# Substitutions in a helical minibinder against an SRPBCC family protein

A phenylalanine set among the leucines and alanines of a short helix distinguishes this site on the target, an SRPBCC family protein. Glycine-containing loops and an arginine-rich strand lie alongside it. Every structure and binding effect described here was predicted by computation rather than measured.

Target sequence: MPVTVTTRIAAAPEAVWDLVADITRMGQWSPETTRCRWLTEPPGPRVGARFTGANAHRGRRWRTVCTVVAADRGREFSFDVVGAGFLAVARWTYTFRPVDGGCEVTETYTDRRGPALKLFGIAALGITDRDAHNRRTMTETLARLRAAAQA

Starting binder, 69 residues: DKAARHAQLRRVYKSLPPEVGDRMVDDALAIAKAVRANLKRQGPSPEILEQLEGTEDIIDFFERVKAAR

In silico complex, binder last:
């Protein structure tokens, strides 16, 4: 079952999209992802582009590789996450809807892990309620994104 | 804490029928070993060495669970 959080941002949908789609700035919003860089040349947010992320939680560090699956400026940015070079973990989706005075941004996490990978993940990261954990980090991400977009 | 994490892991797989829980543990152990192999191929760095240490602990835990059957 996907985890979804939504916030309203007083900025144009395209402007907020540009902040999200610049994955090199993800460390400014995400409480877990510390830095990202594009792997695909030329760099930039387009379908099929890949990027790597360095992540940290409670003294644990790991790397992910992501593939952009949607890059519709001002409407949607979405990517698939692979851990340990081959393990399908998640899909992250950001949607942007114009509203009076700004943009409604929705962040969605879709778990792609099988049962064994979930058990391994508990062992590796200690996160037992992935949905509650993700809801907290996603809420913080949108709050930081909002602050940056409205500055 | 390691002990709290191990207790939590036992609760998860023991909540399932034994055949399913045992399979889940076996598959998770196989994943842990594949992760170890992948980390070893990347060569040493502080990040890799830390991940290897954690992965070895995970392998040790699941091996003990399997051995206790």
């Amino acid at each position: 079952m996907p985890v979804t959080v939504t916030t309203r941002i007083a900025a144009a949908p395209e402007a907020v999209w540009d902040l999200v789609a610049d994955i090199t700035r993800m460390g400014q919003w995400s409480p877990e992802t510390t830095r990202c860089r594009w792997l695909t040349e030329p760099p930039g947010p387009r379908v099929g582009a890949r990027f790597t992320g360095a992540n940290a939680h409670r003294g644990r560090r790991w790397r992910t590789v992501c593939t952009v699956v949607a890059a519709d400026r001002g409407r949607e940015f979405s990517f698939d996450v692979v851990g340990a070079g081959f393990l399908a973990v998640a899909r992250w989706t950001y949607t942007f809807r114009p509203v009076d005075g700004g943009c409604e941004v929705t962040e969605t996490y879709t778990d792609r892990r099988g049962p064994a990978l979930k058990l391994f993940g508990i062992a590796a990261l200690g996160i037992t309620d992935r949905d509650a954990h993700n809801r907290r980090t996603m809420t913080e991400t949108l709050a930081r994104l909002r602050a940056a977009a409205q500055a | 804490d390691k002990a709290a994490r191990h207790a939590q892991l036992r609760r998860v797989y023991k909540s399932l029928p034994p055949e399913v829980g045992d399979r889940m543990v076996d598959d998770a152990l196989a994943i842990a070993k594949a992760v170890r192999a992948n980390l070893k191929r990347q060569g040493p760095s502080p990040e890799i060495l830390e991940q290897l240490e954690g992965t070895e602990d995970i392998i040790d835990f699941f091996e003990r669970v399997k051995a206790a059957r």

All three binder helices met the target helix that carries this residue, Phe120, along with Leu119 and Ala123. Each trial was made from and compared with the parent, meaning the best design up to that point. All substitutions were in the binder.

## 1. A28L

In the computational screen, A28L was predicted to weaken binding. Ala28, in binder helix 2, had rested against target Leu119, and the variant could not be placed on the target with confidence. Leucine suits a nonpolar surface chemically, so the likely difficulty was a lack of room. The parent was kept.

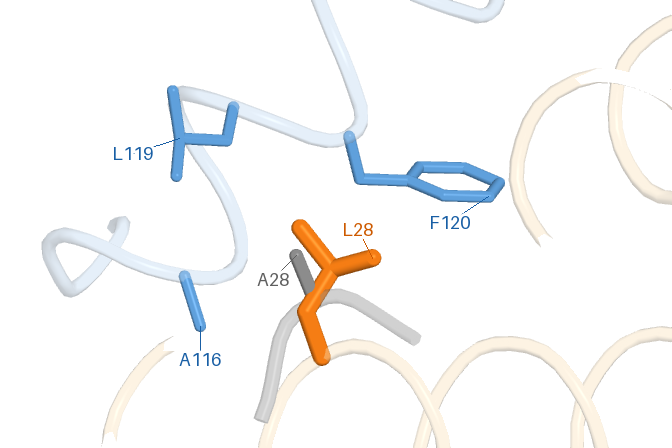
A28L beside target Ala116, Leu119 and Phe120, with the old side chain in gray, the new one in orange and target residues in blue. Here and below, any dashes link polar atoms that lie close in one sampled model; the description keeps to bonds found in a majority of the models.

## 2. I31L and F62L

The predicted effect of I31L with F62L was affinity-reducing, and neither was retained. Ile31 in binder helix 2 had contacted target Ala116, Leu117 and Phe120, while Phe62 in helix 3 had covered target Leu119 and Ala123. No reliable complex emerged. Both substitutions preserved hydrophobicity, suggesting that shape mattered at one or both positions.

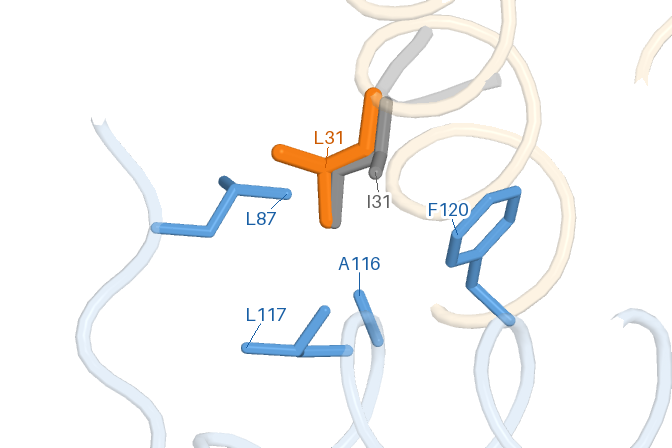
I31L, overlaid on the parent's pose, with target Leu87, Ala116, Leu117 and Phe120.

## 3. F62V

With F62V, the binder's modelled grip on the target loosened, so the parent stood. The variant's bound position was uncertain, but valine was probably too short to replace the ring that had spanned target Leu119 and Ala123.

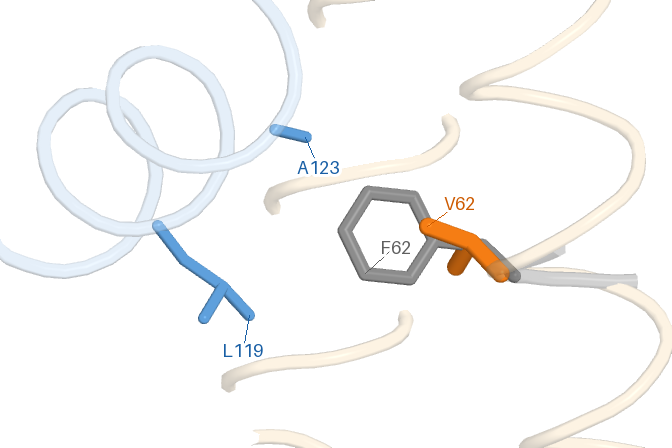
F62V, overlaid on the parent's pose, with target Leu119 and Ala123.

## 4. A32K and P46E

Assessed for target binding, the variant carrying A32K and P46E was predicted to bind less strongly than the parent and was dropped. Ala32 in binder helix 2 had lain against target Phe120, whereas Pro46 in helix 3 had made no lasting contact. A long, charged lysine may have been ill suited beside that ring, although the pairing and the lack of a dependable structure left this unproven.

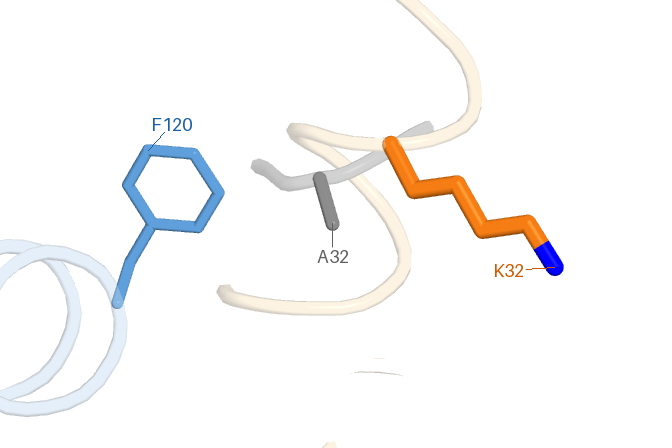
A32K, overlaid on the parent's pose, with target Phe120.

## 5. Q51W

The Q51W variant was predicted to associate less readily than the parent and was set aside. Gln51, in binder helix 3, had only grazed target Arg61 and Trp62, and the variant had no well-defined placement. Such marginal contacts did not explain the loss.

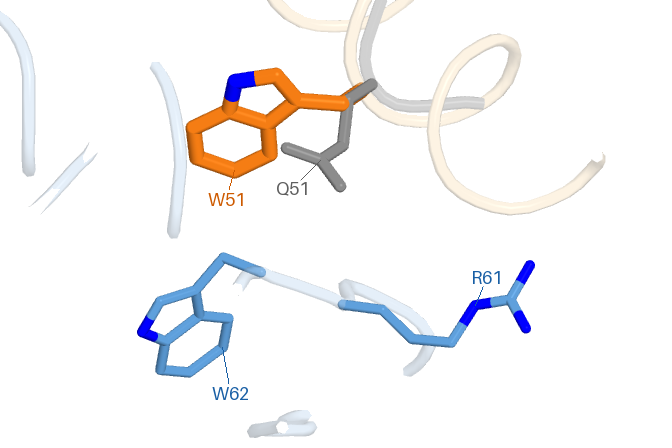
Q51W, overlaid on the parent's pose, with target Arg61 and Trp62.

## 6. V25S

The screen predicted that V25S would weaken binding, and valine was kept. Val25, in binder helix 2, had merely brushed target Leu119. No trustworthy complex was obtained, but a small polar serine may have disturbed the binder's own packing or the edge of the nonpolar interface.

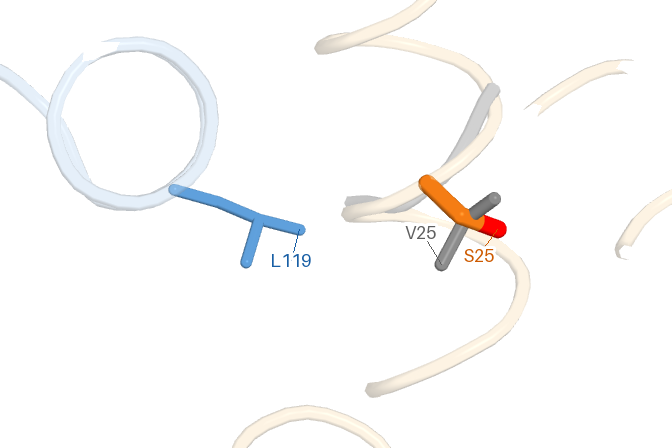
V25S with target Leu119.

## 7. N38Y

N38Y was computed to be affinity-enhancing, and the variant became the parent. Asn38, in binder helix 2, had formed a hydrogen bond with the backbone of target Ala84. Tyrosine instead lay against target Ala84 and Gly85. Glycine leaves its backbone accessible to a flat ring, and covering this loop was apparently worth more than the hydrogen bond.

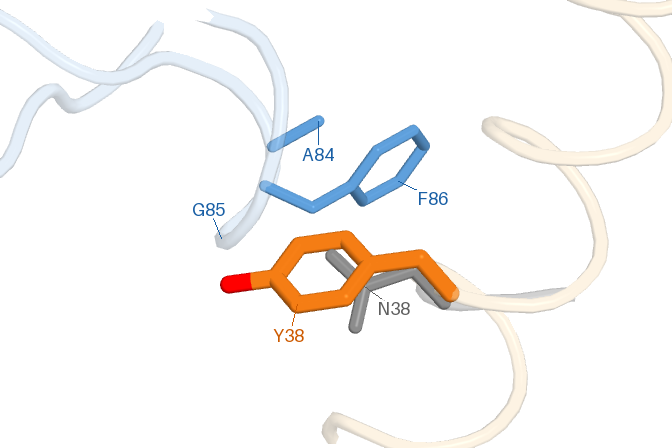
N38Y with target Ala84, Gly85 and Phe86.

## 8. I58W

The predicted grip of the I58W variant loosened greatly, so isoleucine stayed. Ile58, in binder helix 3, had fitted against target Phe120, Ala123 and Ala124. Alanines let helices approach closely, and tryptophan probably needed more space than they left, though no credible bound arrangement was available to confirm this.

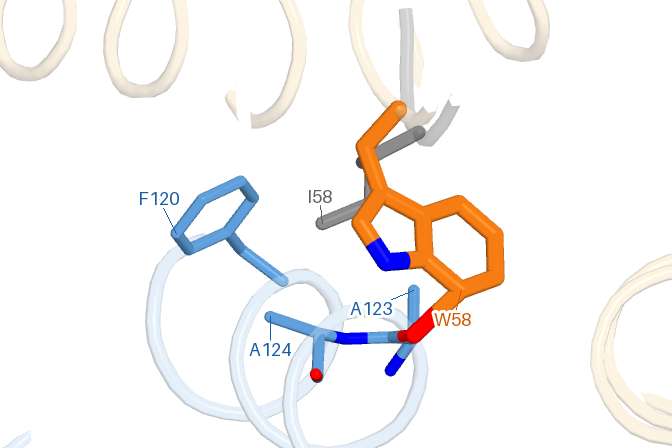
I58W with target Phe120, Ala123 and Ala124.

## 9. A32M and Q51D

When A32M and Q51D were assessed together, the variant was expected to bind far less strongly than the parent. It had no reliable placement and was discarded. As in trial 4, a longer side chain replaced binder Ala32 beside target Phe120, this time without a charge, making crowding a plausible common cause. However, the change at binder Gln51, near target Arg61 and Trp62, could also have been responsible.

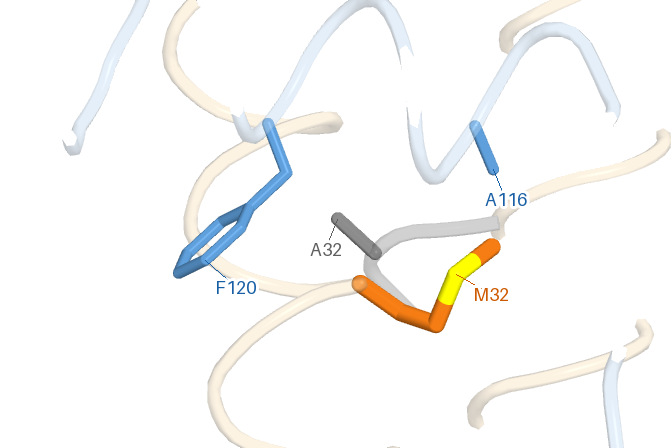
A32M with target Ala116 and Phe120.

## 10. F62L

The F62L variant was modelled as associating far less readily than the parent, which was retained. This isolated a substitution from trial 2, and again the binding geometry was unresolved. Since neither leucine nor valine could stand in for binder Phe62, the reach and broad face of its ring seemed important against target Leu119 and Ala123.

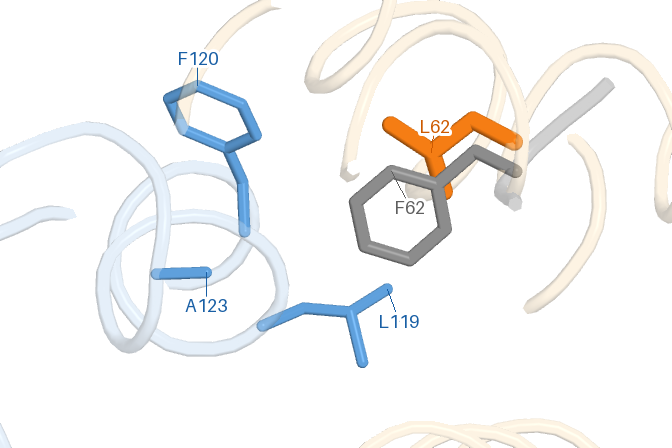
F62L with target Leu119, Phe120 and Ala123.

## 11. R5M and D27L

In the screen, R5M with D27L was predicted to weaken binding severely, and neither was kept. Arg5, in binder helix 1, had sat near the like-charged target Arg60, but had also hydrogen-bonded to the backbone of target Ala123 and contacted Ala123 and Gly126. Asp27, in binder helix 2, had scarcely reached target Ala116. Losing the hydrogen bond may have outweighed any relief from repulsion, but the complex was poorly defined and the two effects could not be separated.

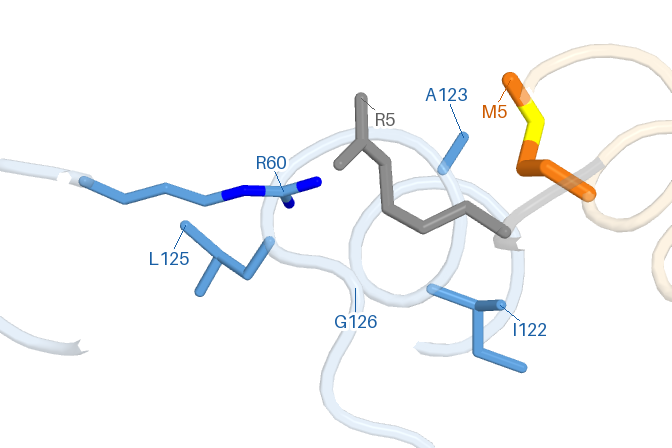
R5M with target Arg60, Ile122, Ala123, Leu125 and Gly126.

## 12. Y38H and Q51F

The computed effect of Y38H with Q51F was strongly affinity-reducing. The variant found no convincing position on the target and was dropped. Histidine, smaller and more polar, may have covered target Ala84 and Gly85 less well than binder Tyr38. Alternatively, an aromatic replacement for binder Gln51 may have been harmful, as in trial 5.

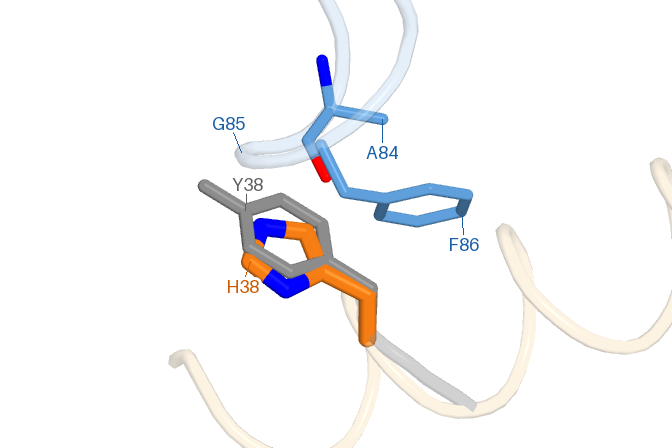
Y38H, overlaid on the parent's pose, with target Ala84, Gly85 and Phe86.

## 13. E50W

With E50W, the modelled grip neither tightened nor loosened appreciably, and the parent stood. Glu50, in binder helix 3, had only skimmed target Gly59 and Arg61, and tryptophan did the same. Its extra surface apparently went unused.

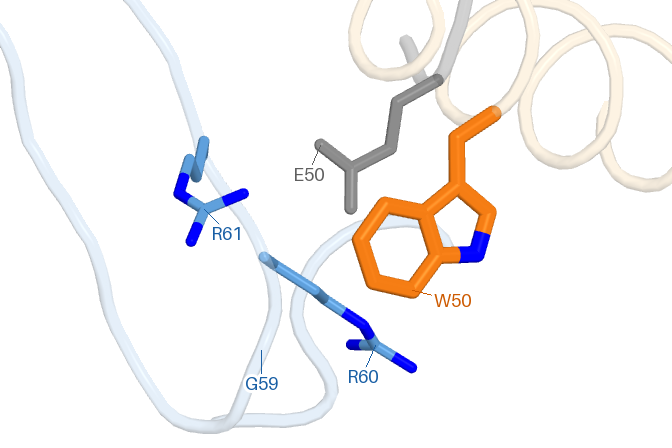
E50W with target Gly59, Arg60 and Arg61.

## 14. E50F

On assessment, the E50F variant was predicted to bind about as strongly as the parent and was not adopted. The glancing contact moved from target Gly59 and Arg61 to Arg60, while binder Arg5 gained contact with target Ile122. Neither shift brought an evident benefit.

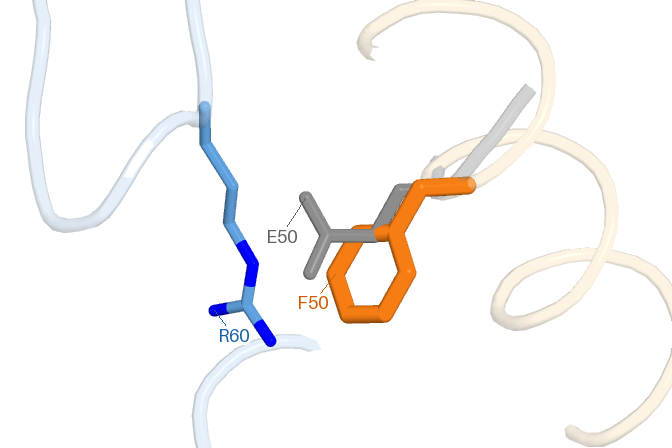
E50F, with the parent overlaid on the variant's pose, beside target Arg60.

## 15. A4R and M24I

The variant carrying A4R and M24I was predicted to associate more readily than the parent, and both substitutions were carried forward. In binder helix 1, neither Ala4 nor Arg4 contacted the target consistently. In helix 2, Ile24 met target Pro115 and Leu119, as methionine had. The less flexible isoleucine may have fitted this nonpolar patch better, but the contacts did not reveal which substitution helped.

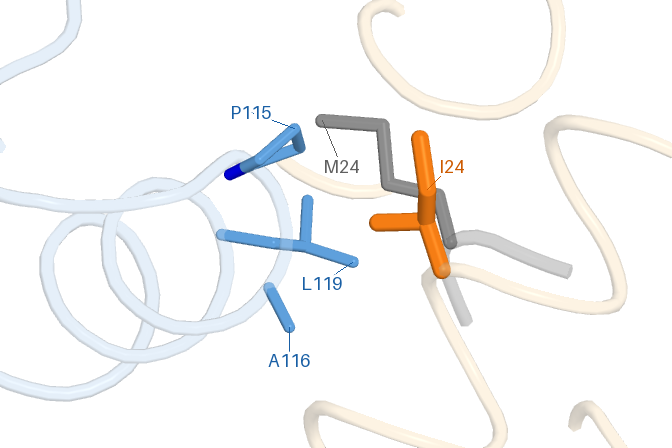
M24I with target Pro115, Ala116 and Leu119.

## 16. E50A

The screen predicted that E50A would leave binding essentially unchanged, so glutamate remained. In the current parent, binder Glu50 formed a salt bridge with target Arg61, whereas alanine made no persistent contact. Exposed salt bridges often contribute little because water competes for both charges, which would fit the tolerance of all three replacements here.

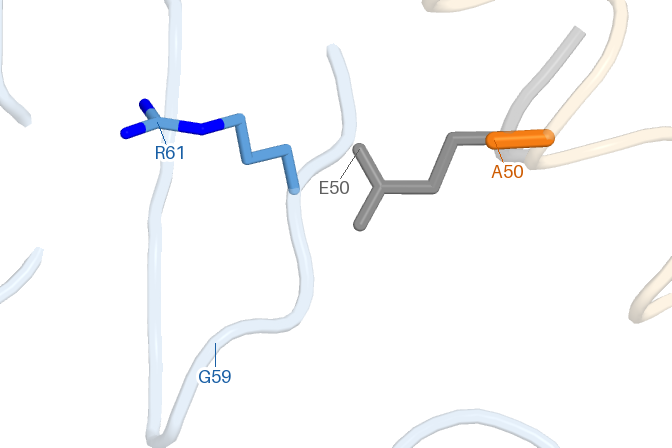
E50A with target Gly59 and Arg61.

## 17. F61I

F61I was predicted to be affinity-enhancing and was carried forward. Phe61, in binder helix 3, had not engaged the target steadily, and isoleucine only grazed target Ala123. Elsewhere, binder Arg5 gained packing against target Ala123 and Leu125, and binder Gln8 gained a hydrogen bond to the backbone of target Gly126. Binder Leu9 and Ala28 lost contact with target Ala123 and Leu119, respectively. The benefit therefore seemed indirect, perhaps because the smaller side chain let the binder's helices settle differently.

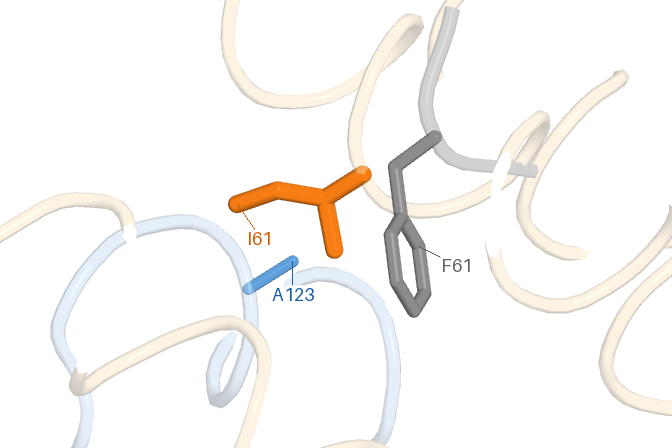
F61I with target Ala123.

## 18. V25M and I31Q

With V25M and I31Q, both in helix 2, the computed grip loosened, and the parent was kept. Met25 packed against target Leu119, which valine had only brushed. Gln31 preserved isoleucine's contacts with target Leu87, Ala116 and Leu117 but lost Phe120. Binder Arg5 exchanged packing against target Gly126 for Ala124, binder Ile24 lost target Ala116, and the backbone of binder Gly54 gained a hydrogen bond to target Arg60. Placing a polar amide in a hydrophobic cluster was the likeliest cost, though I31Q was not tested alone.

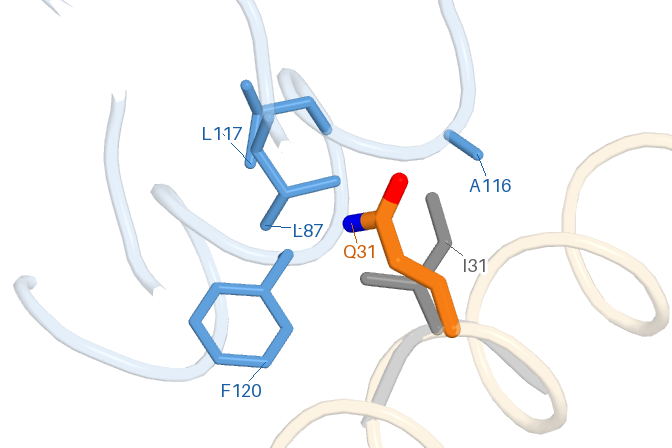
I31Q with target Leu87, Ala116, Leu117 and Phe120.

## 19. V35Y and Q51G

Assessed against the target, the variant with V35Y and Q51G was predicted to bind far less strongly than the parent and was not retained. In binder helix 2, Tyr35 kept valine's contacts with target Ala84 and Phe120, but neighbouring Tyr38 lost target Gly85. Binder Gly51 gave up faint contacts with target Arg61, Trp62 and Arg63. The added ring may have displaced Tyr38, or glycine may have destabilized binder helix 3.

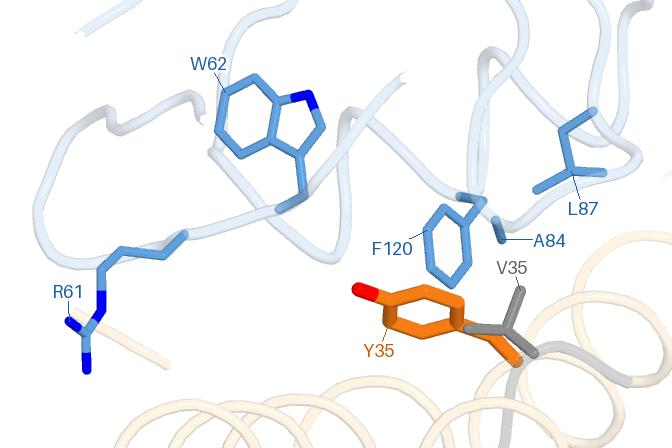
V35Y with target Arg61, Trp62, Ala84, Leu87 and Phe120.

## The final design and the target's preferences

The best design was that of trial 17. It carried A4R, M24I, N38Y and F61I and was predicted to bind far better than the start. In its modelled complex, binder Arg4 hydrogen-bonded to the backbone of target Gly126 despite lying near target Arg58, and binder Glu47 formed a salt bridge with target Arg63.

Final sequence: DKARRHAQLRRVYKSLPPEVGDRIVDDALAIAKAVRAYLKRQGPSPEILEQLEGTEDIIDIFERVKAAR

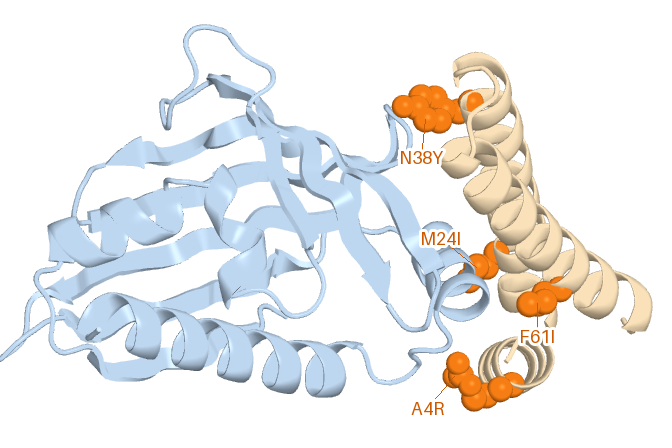
The final complex, with the target in pale blue, the binder in pale orange and side chains that differ from the start as orange spheres.

The predictions favored a closely fitted nonpolar face over target Leu119, Phe120 and Ala123. On the binder, this meant phenylalanine at position 62, branched aliphatic residues at 24, 31, 35 and 58, and alanines at 28 and 32, although the evidence for 24, 31, 32 and 35 came only from paired substitutions. Around that face, they favored tyrosine at 38 over the target's Ala84–Gly85 loop, isoleucine over phenylalanine at 61, and probably hydrogen-bond donors at 5 and 8 facing the target backbone.

Binder position 50 was indifferent to the replacements tried, whereas every variant that replaced Gln51 or Val25 fared worse despite their light contacts. The predictions argued against adding bulk at 28 or 58, shrinking 62 and, more tentatively, placing long or polar side chains against target Phe120.